# Designing a minibinder for virginiamycin A acetyltransferase

The target is bacterial virginiamycin A acetyltransferase: MVGNDVWIGMDACIMPGVKIGDGAIIAAKSVVTKDVQPYTIVGGNPSKELKKRFSDNIITALLDVAWWEWDIEKISNHIDIIMNGDRAALLHMK

The starting binder: SNYLTLALVLGAERALRMLAFLKAVSANLNRRYAAAGSNAKVVVTAEPVDEDDDGRPRHLVSMSADTSGMSDEQIRELRKFMTRVREAV

Predicted starting complex, target first:
């Protein structure tokens, strides 16, 4: 299953049964053999974690607000908060 | 027919983050358009276009929609969103 806010690079191969967490980025030509944690960038064959997109507390806030479900007006007004991962601002946006 | 288009040239790391963001927004919009009975569809793509001064690839990240199937409100909302993305970059 592939979560929200996920980018899968060209020619990446995701093995059957693998779960891709919300916000994950899969580098091109990767072979993903294990579940990918939320907001984690993976790459290679077999794929390995390259980095997290944000700190753990910001990742938790992004998952809690689930901004990908907001109406477009709300998203439009909070793009910088979503893209930059401002935890305090995210917690007030429910 | 008329199109709304957002196009950004970004380095690889920023392009990946922007592409993921725009794909999530496009999925949200396309679900709402379908629920409203519209055939409108927002499409998000990325392709390499050149390199920065360090030889790292840059990508053209694009979001586009044919407005012919959209209501005036949907057009206004998408245009505002694209403007806000341009301002944030």
């Amino acid at each position: 299953m592939v979560g929200n806010d996920v980018w899968i690079g060209m020619d990446a191969c995701i093995m059957p049964g693998v779960k891709i967490g919300d916000g994950a980025i899969i580098a091109a030509k990767s072979v993903v053999t294990k579940d990918v944690q939320p907001y984690t960038i993976v790459g290679g064959n077999p794929s390995k974690e390259l980095k997290k997109r944000f700190s753990d507390n910001i990742i938790t806030a992004l998952l809690d607000v689930a901004w990908w479900e907001w109406d477009i007006e709300k998203i439009s007004n909070h793009i910088d908060i979503i893209m930059n991962g401002d935890r305090a601002a995210l917690l007030h946006m429910k | 027919s008329n199109y709304l288009t957002l196009a950004l040239v970004l380095g690889a790391e920023r392009a990946l983050r922007m592409l993921a963001f725009l794909k999530a927004v496009s999925a949200n919009l396309n679900r709402r358009y379908a629920a409203a009975g519209s055939n409108a569809k927002v499409v998000v793509t990325a392709e390499p276009v050149d390199e920065d001064d360090d030889g790292r690839p840059r990508h053209l990240v694009s979001m586009s929609a044919d407005t012919s199937g959209m209501s005036d409100e949907q057009i206004r909302e998408l245009r505002k969103f694209m403007t806000r993305v341009r301002e944030a970059v």

All structures and binding outcomes here are computed predictions, not measurements.

## The two binder helices

Q: Binder R17, in the first helix, grazes target R53 and M83, while binder S68 sits in a loop without lasting target contact. What do R17→S and S68→E do?

A: Predicted binding is about the same, so the starting design remains the current lead. S17 brushes the same residues plus target I25, and E68 finds no partner. Neither original side chain seems to contribute much.

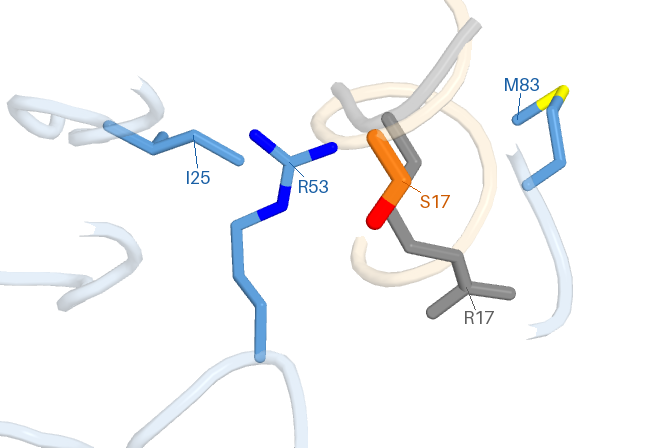
R17→S near target I25, R53 and M83, with the old side chain gray, the new one orange and target residues blue. Each close-up shows one of several predicted models, with close polar atoms joined by dashes; some don't hold up in repeat predictions, and the text doesn't count them.

Q: In the first helix, binder L19 rests on target W7, and binder A24 against target D5 and W67. How do L19→N and A24→K fare?

A: The variant ranks worse and cannot be placed reliably on the target. Asparagine may be a poor partner for the tryptophan ring, or lysine too long for alanine's space.

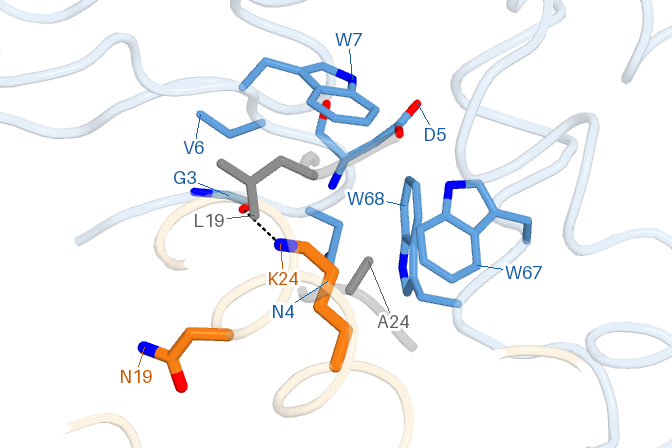
A24→K and L19→N, with target D5, W7 and W67.

Q: On the second helix, binder F81 lies across target I72, I75, S76 and I79, and binder V85 also meets I79. What happens with F81→W and V85→I?

A: Predicted binding is far weaker, and the binder's position becomes uncertain. Both edits stay hydrophobic but add bulk, which may overfill an already close fit.

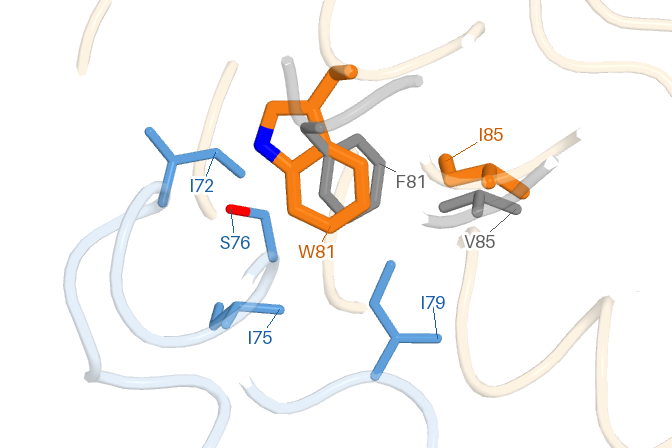
F81→W and V85→I beside target I72, I75, S76 and I79.

Q: Binder L16 touches target W7 and I25, and binder K80 forms a salt bridge with target E73. What comes of L16→M and K80→Y?

A: The ranking hardly moves, and the current lead stays. M16 keeps only I25, while Y80 lies against target S76 and hydrogen-bonds to target N77. These new contacts may offset the lost salt bridge.

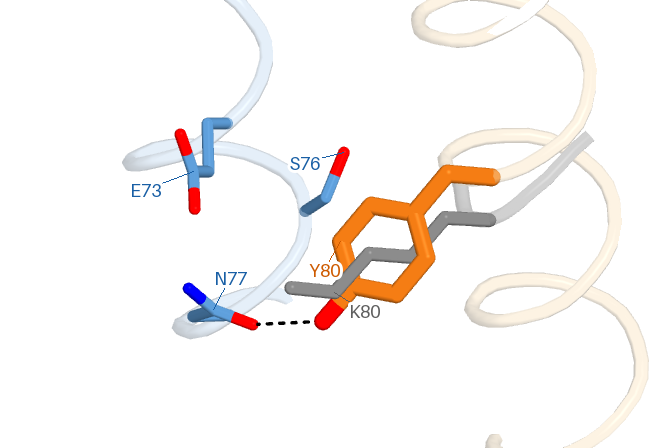
K80→Y with target E73, S76 and N77.

Q: Binder L16 contacts target W7 and I25, binder A20 skims target D5, W7 and R53, and binder F81 covers the patch around target I75. What about L16→M, A20→F and F81→M?

A: This variant is predicted to bind far more weakly, with no dependable placement. Since L16→M was tolerated in the previous variant, suspicion falls on crowding at position 20 or the loss of the flat ring at 81.

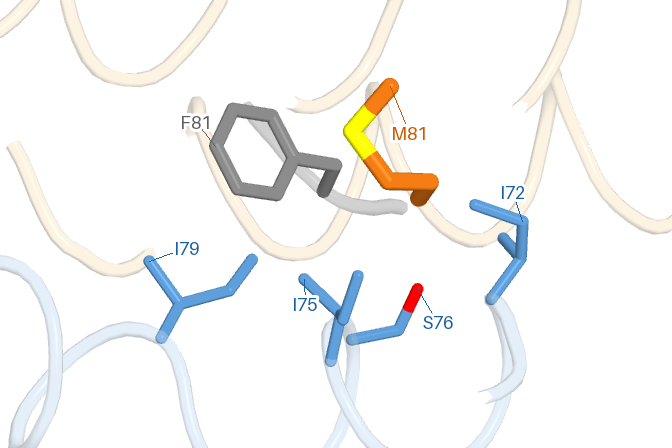
F81→M beside target I72, I75, S76 and I79.

Q: Binder F21 nestles among target W67, I75, I79, I82 and M83, with binder A24 nearby on target D5 and W67. How does the design respond to F21→R and A24→K?

A: It ranks far worse, and its binding mode is unresolved. Burying a charge among hydrophobic side chains is probably costly, though A24→K, also present in an earlier setback, may share the blame.

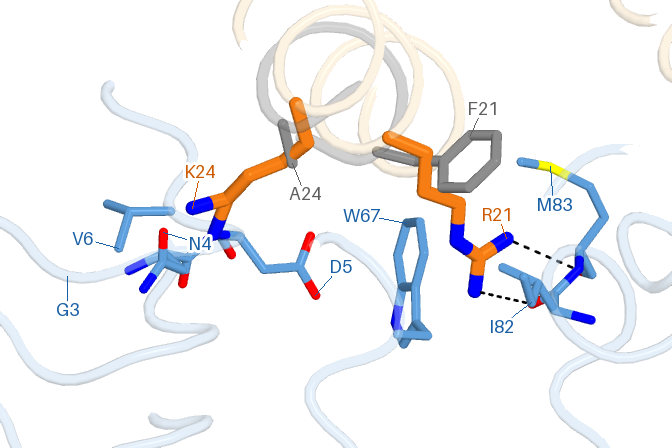
F21→R and A24→K, with target D5, W67, I82 and M83.

## Polar contacts and helix packing

Q: Binder R32 hydrogen-bonds to the backbone of target E69, while binder R84 touches target S76 and hydrogen-bonds to target N77. What follows from R32→A and R84→L?

A: Predicted binding is weaker. L84 retains S76, but both hydrogen bonds vanish. Binder R31 gains a bond to target W68's backbone, while binder V25 and F81 lose target I75, and binder V85 loses target I79. That loosened packing may matter more than the missing bonds.

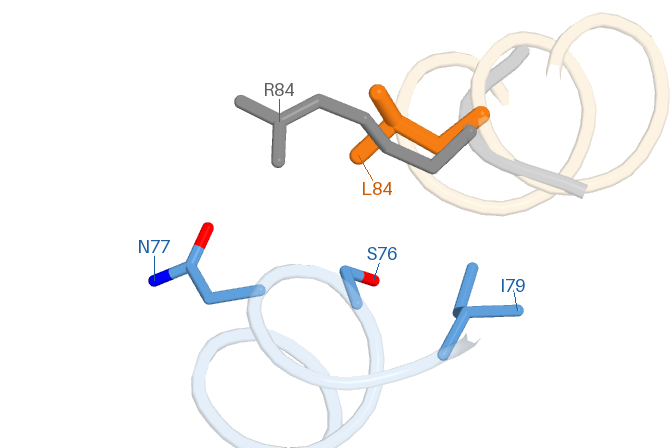
R84→L near target S76, N77 and I79.

Q: Binder A24 sits against target D5 and W67, and binder V85 against target I79. What is the effect of A24→P and V85→I?

A: The variant ranks worse, without a trustworthy docked arrangement. Proline lacks the backbone hydrogen a mid-helix residue needs and may distort the helix, although the extra bulk at 85 could also hurt.

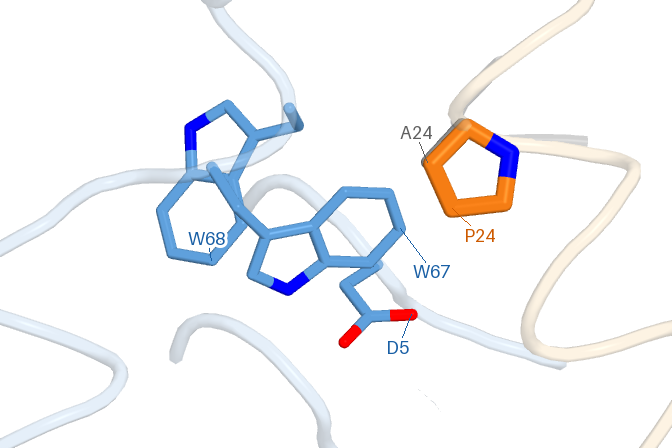
A24→P with target D5, W67 and W68.

Q: Binder L16 meets target W7 and I25, and binder K23 also leans on W7. Where do L16→W and K23→Y leave the design?

A: Predicted binding is essentially unchanged, so the current lead holds. W16 keeps leucine's partners, while Y23 leaves W7 and only grazes target V6. There seems to be room for rings here, but little reward.

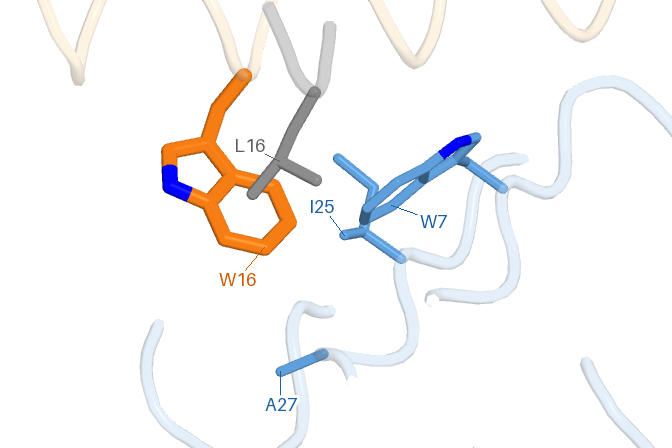
L16→W beside target W7, I25 and A27.

Q: On the second helix, binder E77 touches target I72, and binder A88 only just reaches target I79. What do E77→R and A88→Y bring?

A: The variant is predicted to bind far more tightly and becomes the current lead, carrying both edits forward. Y88 spreads over target I79, D80 and M83 and hydrogen-bonds to target N84, while R77 keeps I72. The ring plausibly covers surface that alanine left bare, and arginine may suit nearby target E73 better than glutamate does. The two effects are not separated.

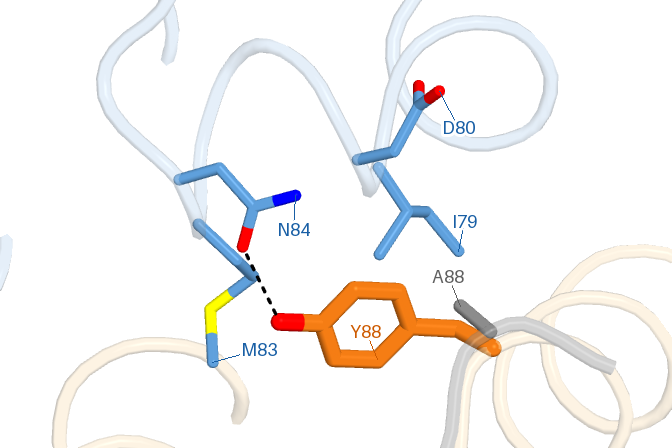
A88→Y with target I79, D80, M83 and N84.

## Around target I25 and S76

Q: Binder R17 lightly brushes target M83, and binder R84 contacts target S76 and hydrogen-bonds to target N77. How do R17→P and R84→Q perform?

A: Predicted binding is stronger, and this pair joins the current lead. P17 settles on target I25, and binder A20 gains contact with target V6 and W7. Q84 keeps S76 but drops the hydrogen bond. Proline is generally easier to accommodate near a helix's start and may help seat this one.

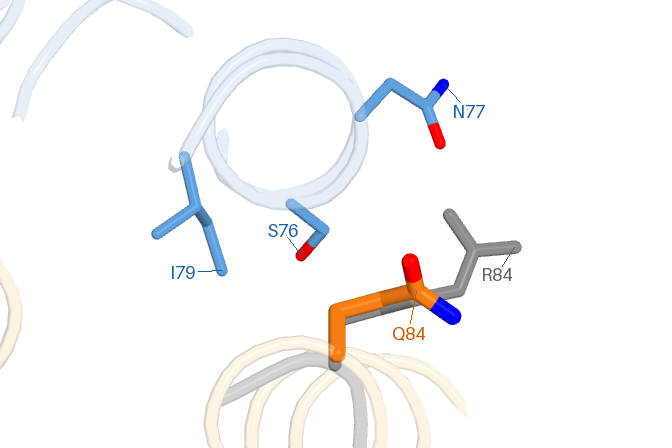
R84→Q near target S76, N77 and I79.

Q: Binder A20 now fits against target D5, V6 and W7, while binder R77 touches target I72 and forms a salt bridge with target E73. What results from A20→L and R77→Y?

A: The variant ranks far worse. L20 trades V6 for target I25, and Y77 touches I72 and E73 without a salt bridge. Amid other shifts, binder P17 loses I25 and binder F81 loses target I79. Leucine may wedge the first helix out of position, though the tyrosine could contribute.

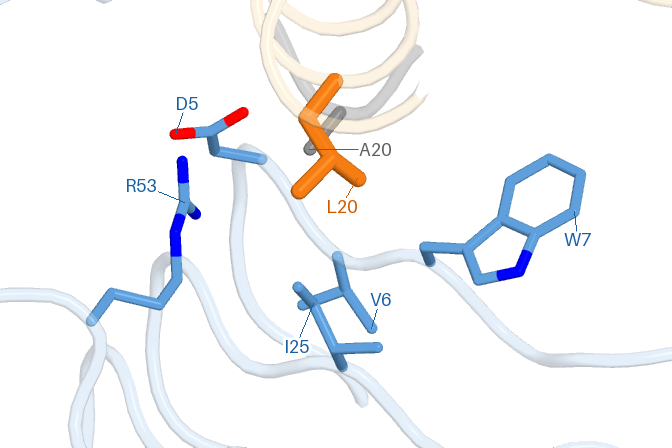
A20→L among target D5, V6, W7, I25 and R53.

Q: Binder M18 makes only glancing contact with target M83, as does binder R76 with target E73. What happens with M18→G and R76→M?

A: Predicted binding is far weaker. G18 still skims M83, M76 has no persistent partner, and binder A20 loses target V6 as binder A24 gains target D5. These small shifts do not explain the drop. Glycine may destabilize the helix, or the lost positive charge may matter.

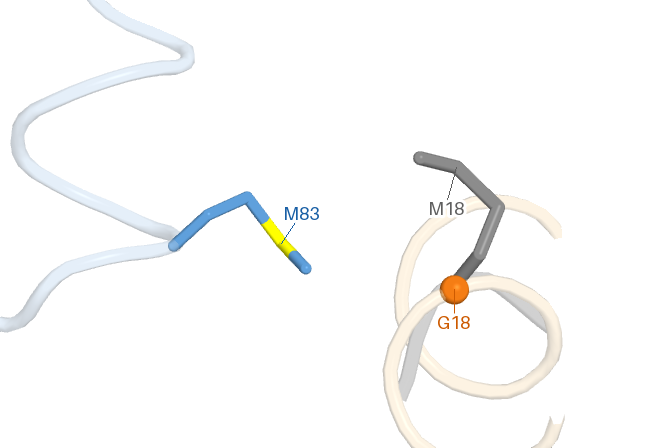
M18→G beside target M83.

Q: Binder R77 and K80 both form salt bridges with target E73, and R77 also touches target I72. How do R77→L and K80→S fare?

A: The variant ranks about level with the current lead, which is retained. L77 contacts I72 and E73, while S80 disengages. Both salt bridges appear dispensable, although new contacts elsewhere, including binder A46 with target W7, may compensate.

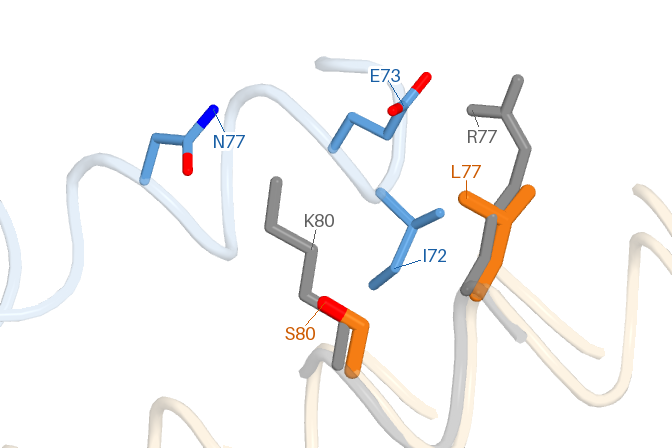
R77→L and K80→S near target I72, E73 and N77.

Q: Binder Q84 rests on target S76, while binder Y88 covers target I79, D80 and M83 and hydrogen-bonds to target N84. What do Q84→R and Y88→F do?

A: Predicted binding barely changes, and neither edit is kept. R84 regains its bond to target N77, while F88 preserves the ring's packing but loses the bond to N84. The ring probably matters more than its hydroxyl, unless one bond simply replaces the other.

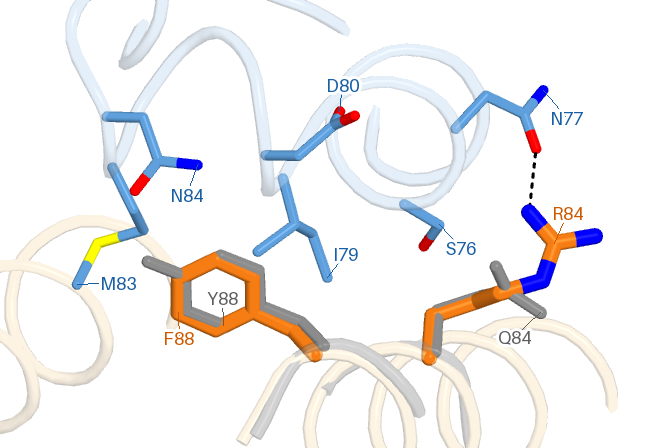
Y88→F and Q84→R along target S76, N77, I79, D80, M83 and N84.

## The rim of the interface

Q: Binder K23 lies on target W7, binder R32 bonds to target E69's backbone and touches target D71, and binder K41 is in a loop with no regular target contact. What comes of K23→N, R32→Q and K41→R?

A: This variant is predicted to bind more tightly, and all three edits enter the current lead. N23 keeps W7 and hydrogen-bonds to target V6's backbone, while Q32 and R41 hold no lasting contacts. Some packing disappears, including binder P17 with target I25 and binder F81 with target I75. Asparagine's short amide, well suited to pairing with backbone, is a plausible but unproven source of the gain.

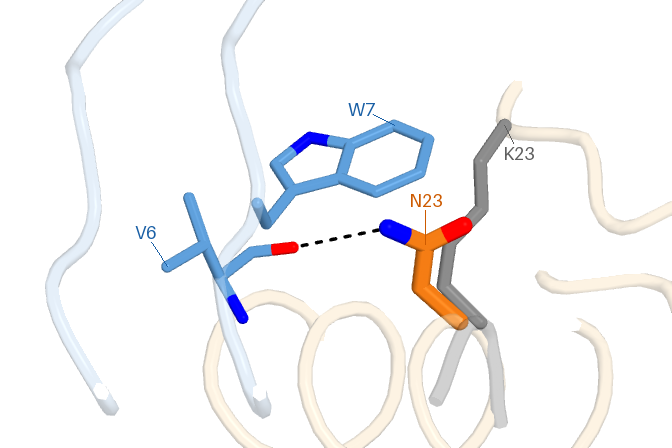
K23→N with target V6 and W7.

Q: Binder L16 now touches target I25, and binder Q32 has no stable partner. What is the effect of L16→M and Q32→R?

A: The ranking is much the same, so the current lead stands. M16 keeps I25, binder P17 regains it, and R32 recovers target E69 and D71. Those restored contacts apparently add little.

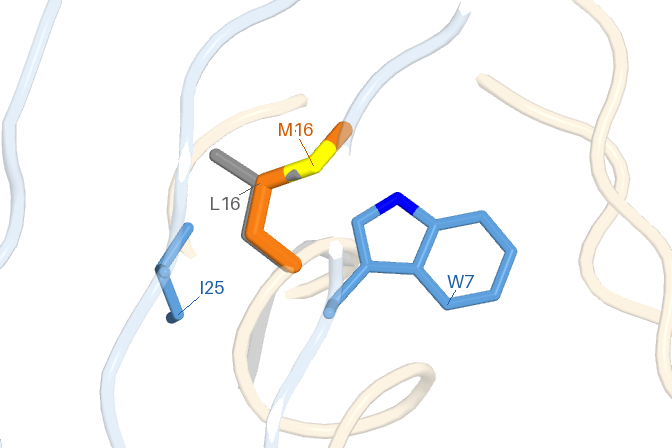
L16→M near target W7 and I25.

Q: Neither binder A7, in a strand, nor binder A27, in the first helix, consistently touches the target. What about A7→R and A27→R?

A: Predicted binding holds steady, and the edits are not adopted. R7 stays unengaged, while R27 hydrogen-bonds to target G3's backbone. A peripheral bond probably gains little because water competes for both partners.

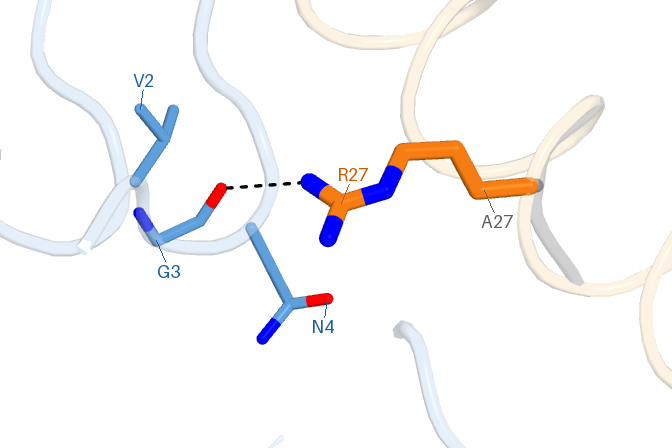
A27→R beside target V2, G3 and N4.

Q: Binder L16 contacts target I25, binder Q32 is unpartnered, and binder K80 forms a salt bridge with target E73. How do L16→M, Q32→R and K80→Y fare together?

A: The variant ranks about the same, leaving the current lead in place. M16 keeps I25, R32 reaches target E69 and D71, and Y80 swaps the salt bridge for target S76 and a hydrogen bond to target N77. The binder's own E73 also comes close to the target's E73, and their repulsion may offset any gain.

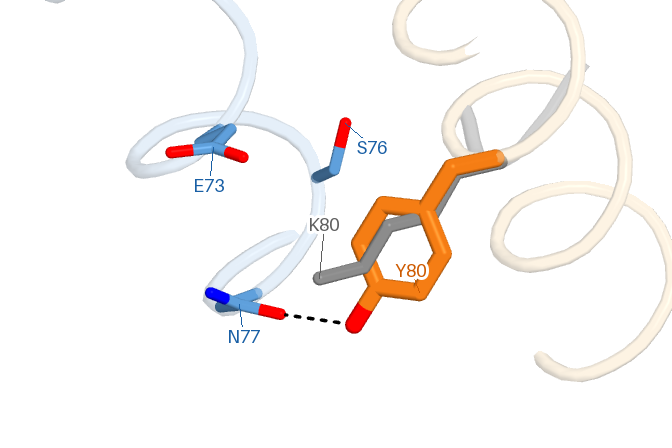
K80→Y with target E73, S76 and N77.

## What this target wants

The best design carries R17→P, K23→N, R32→Q, K41→R, E77→R, R84→Q and A88→Y. It ranks far better than the start, with a confidently predicted interface.

Its sequence: SNYLTLALVLGAERALPMLAFLNAVSANLNRQYAAAGSNARVVVTAEPVDEDDDGRPRHLVSMSADTSGMSDEQIRRLRKFMTQVREYV

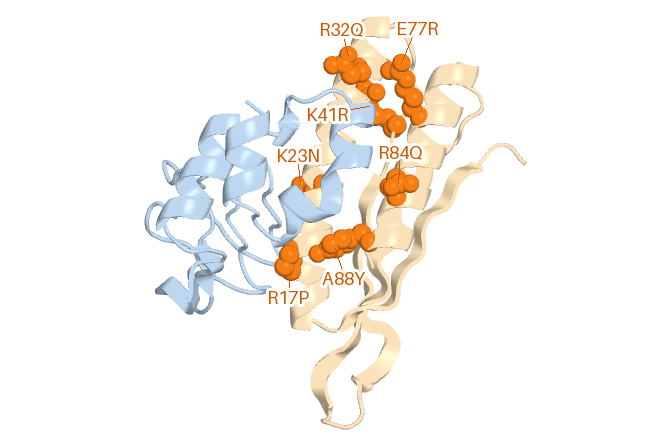
The final complex, with the target pale blue, the binder pale orange and side chains that differ from the start as orange spheres.

The predictions favor a close hydrophobic fit over target W67, I72, I75, I79, I82 and M83. Binder F21 and F81 supply the central rings, supported by V25, L29 and V85. An aromatic ring at binder position 88 extends this coverage, and either tyrosine or phenylalanine appears to serve.

Near target D5, V6 and W7, the favored binder has alanines at 20 and 24, leucine at 19 and asparagine at 23, which reaches the target backbone. Binder N28, never edited, likewise bonds to the backbones of target W68 and W70. Proline suits binder position 17, while 16, 32 and 80 accept varied side chains, and extra hydrogen bonds at the rim bring little predicted benefit.

Because edits came in groups, the warnings are inferences. The predictions argue against bulk at binder positions 20 and 24, charge at 21, replacing F81 or enlarging V85, glycine at 18, and proline in the middle of the first helix.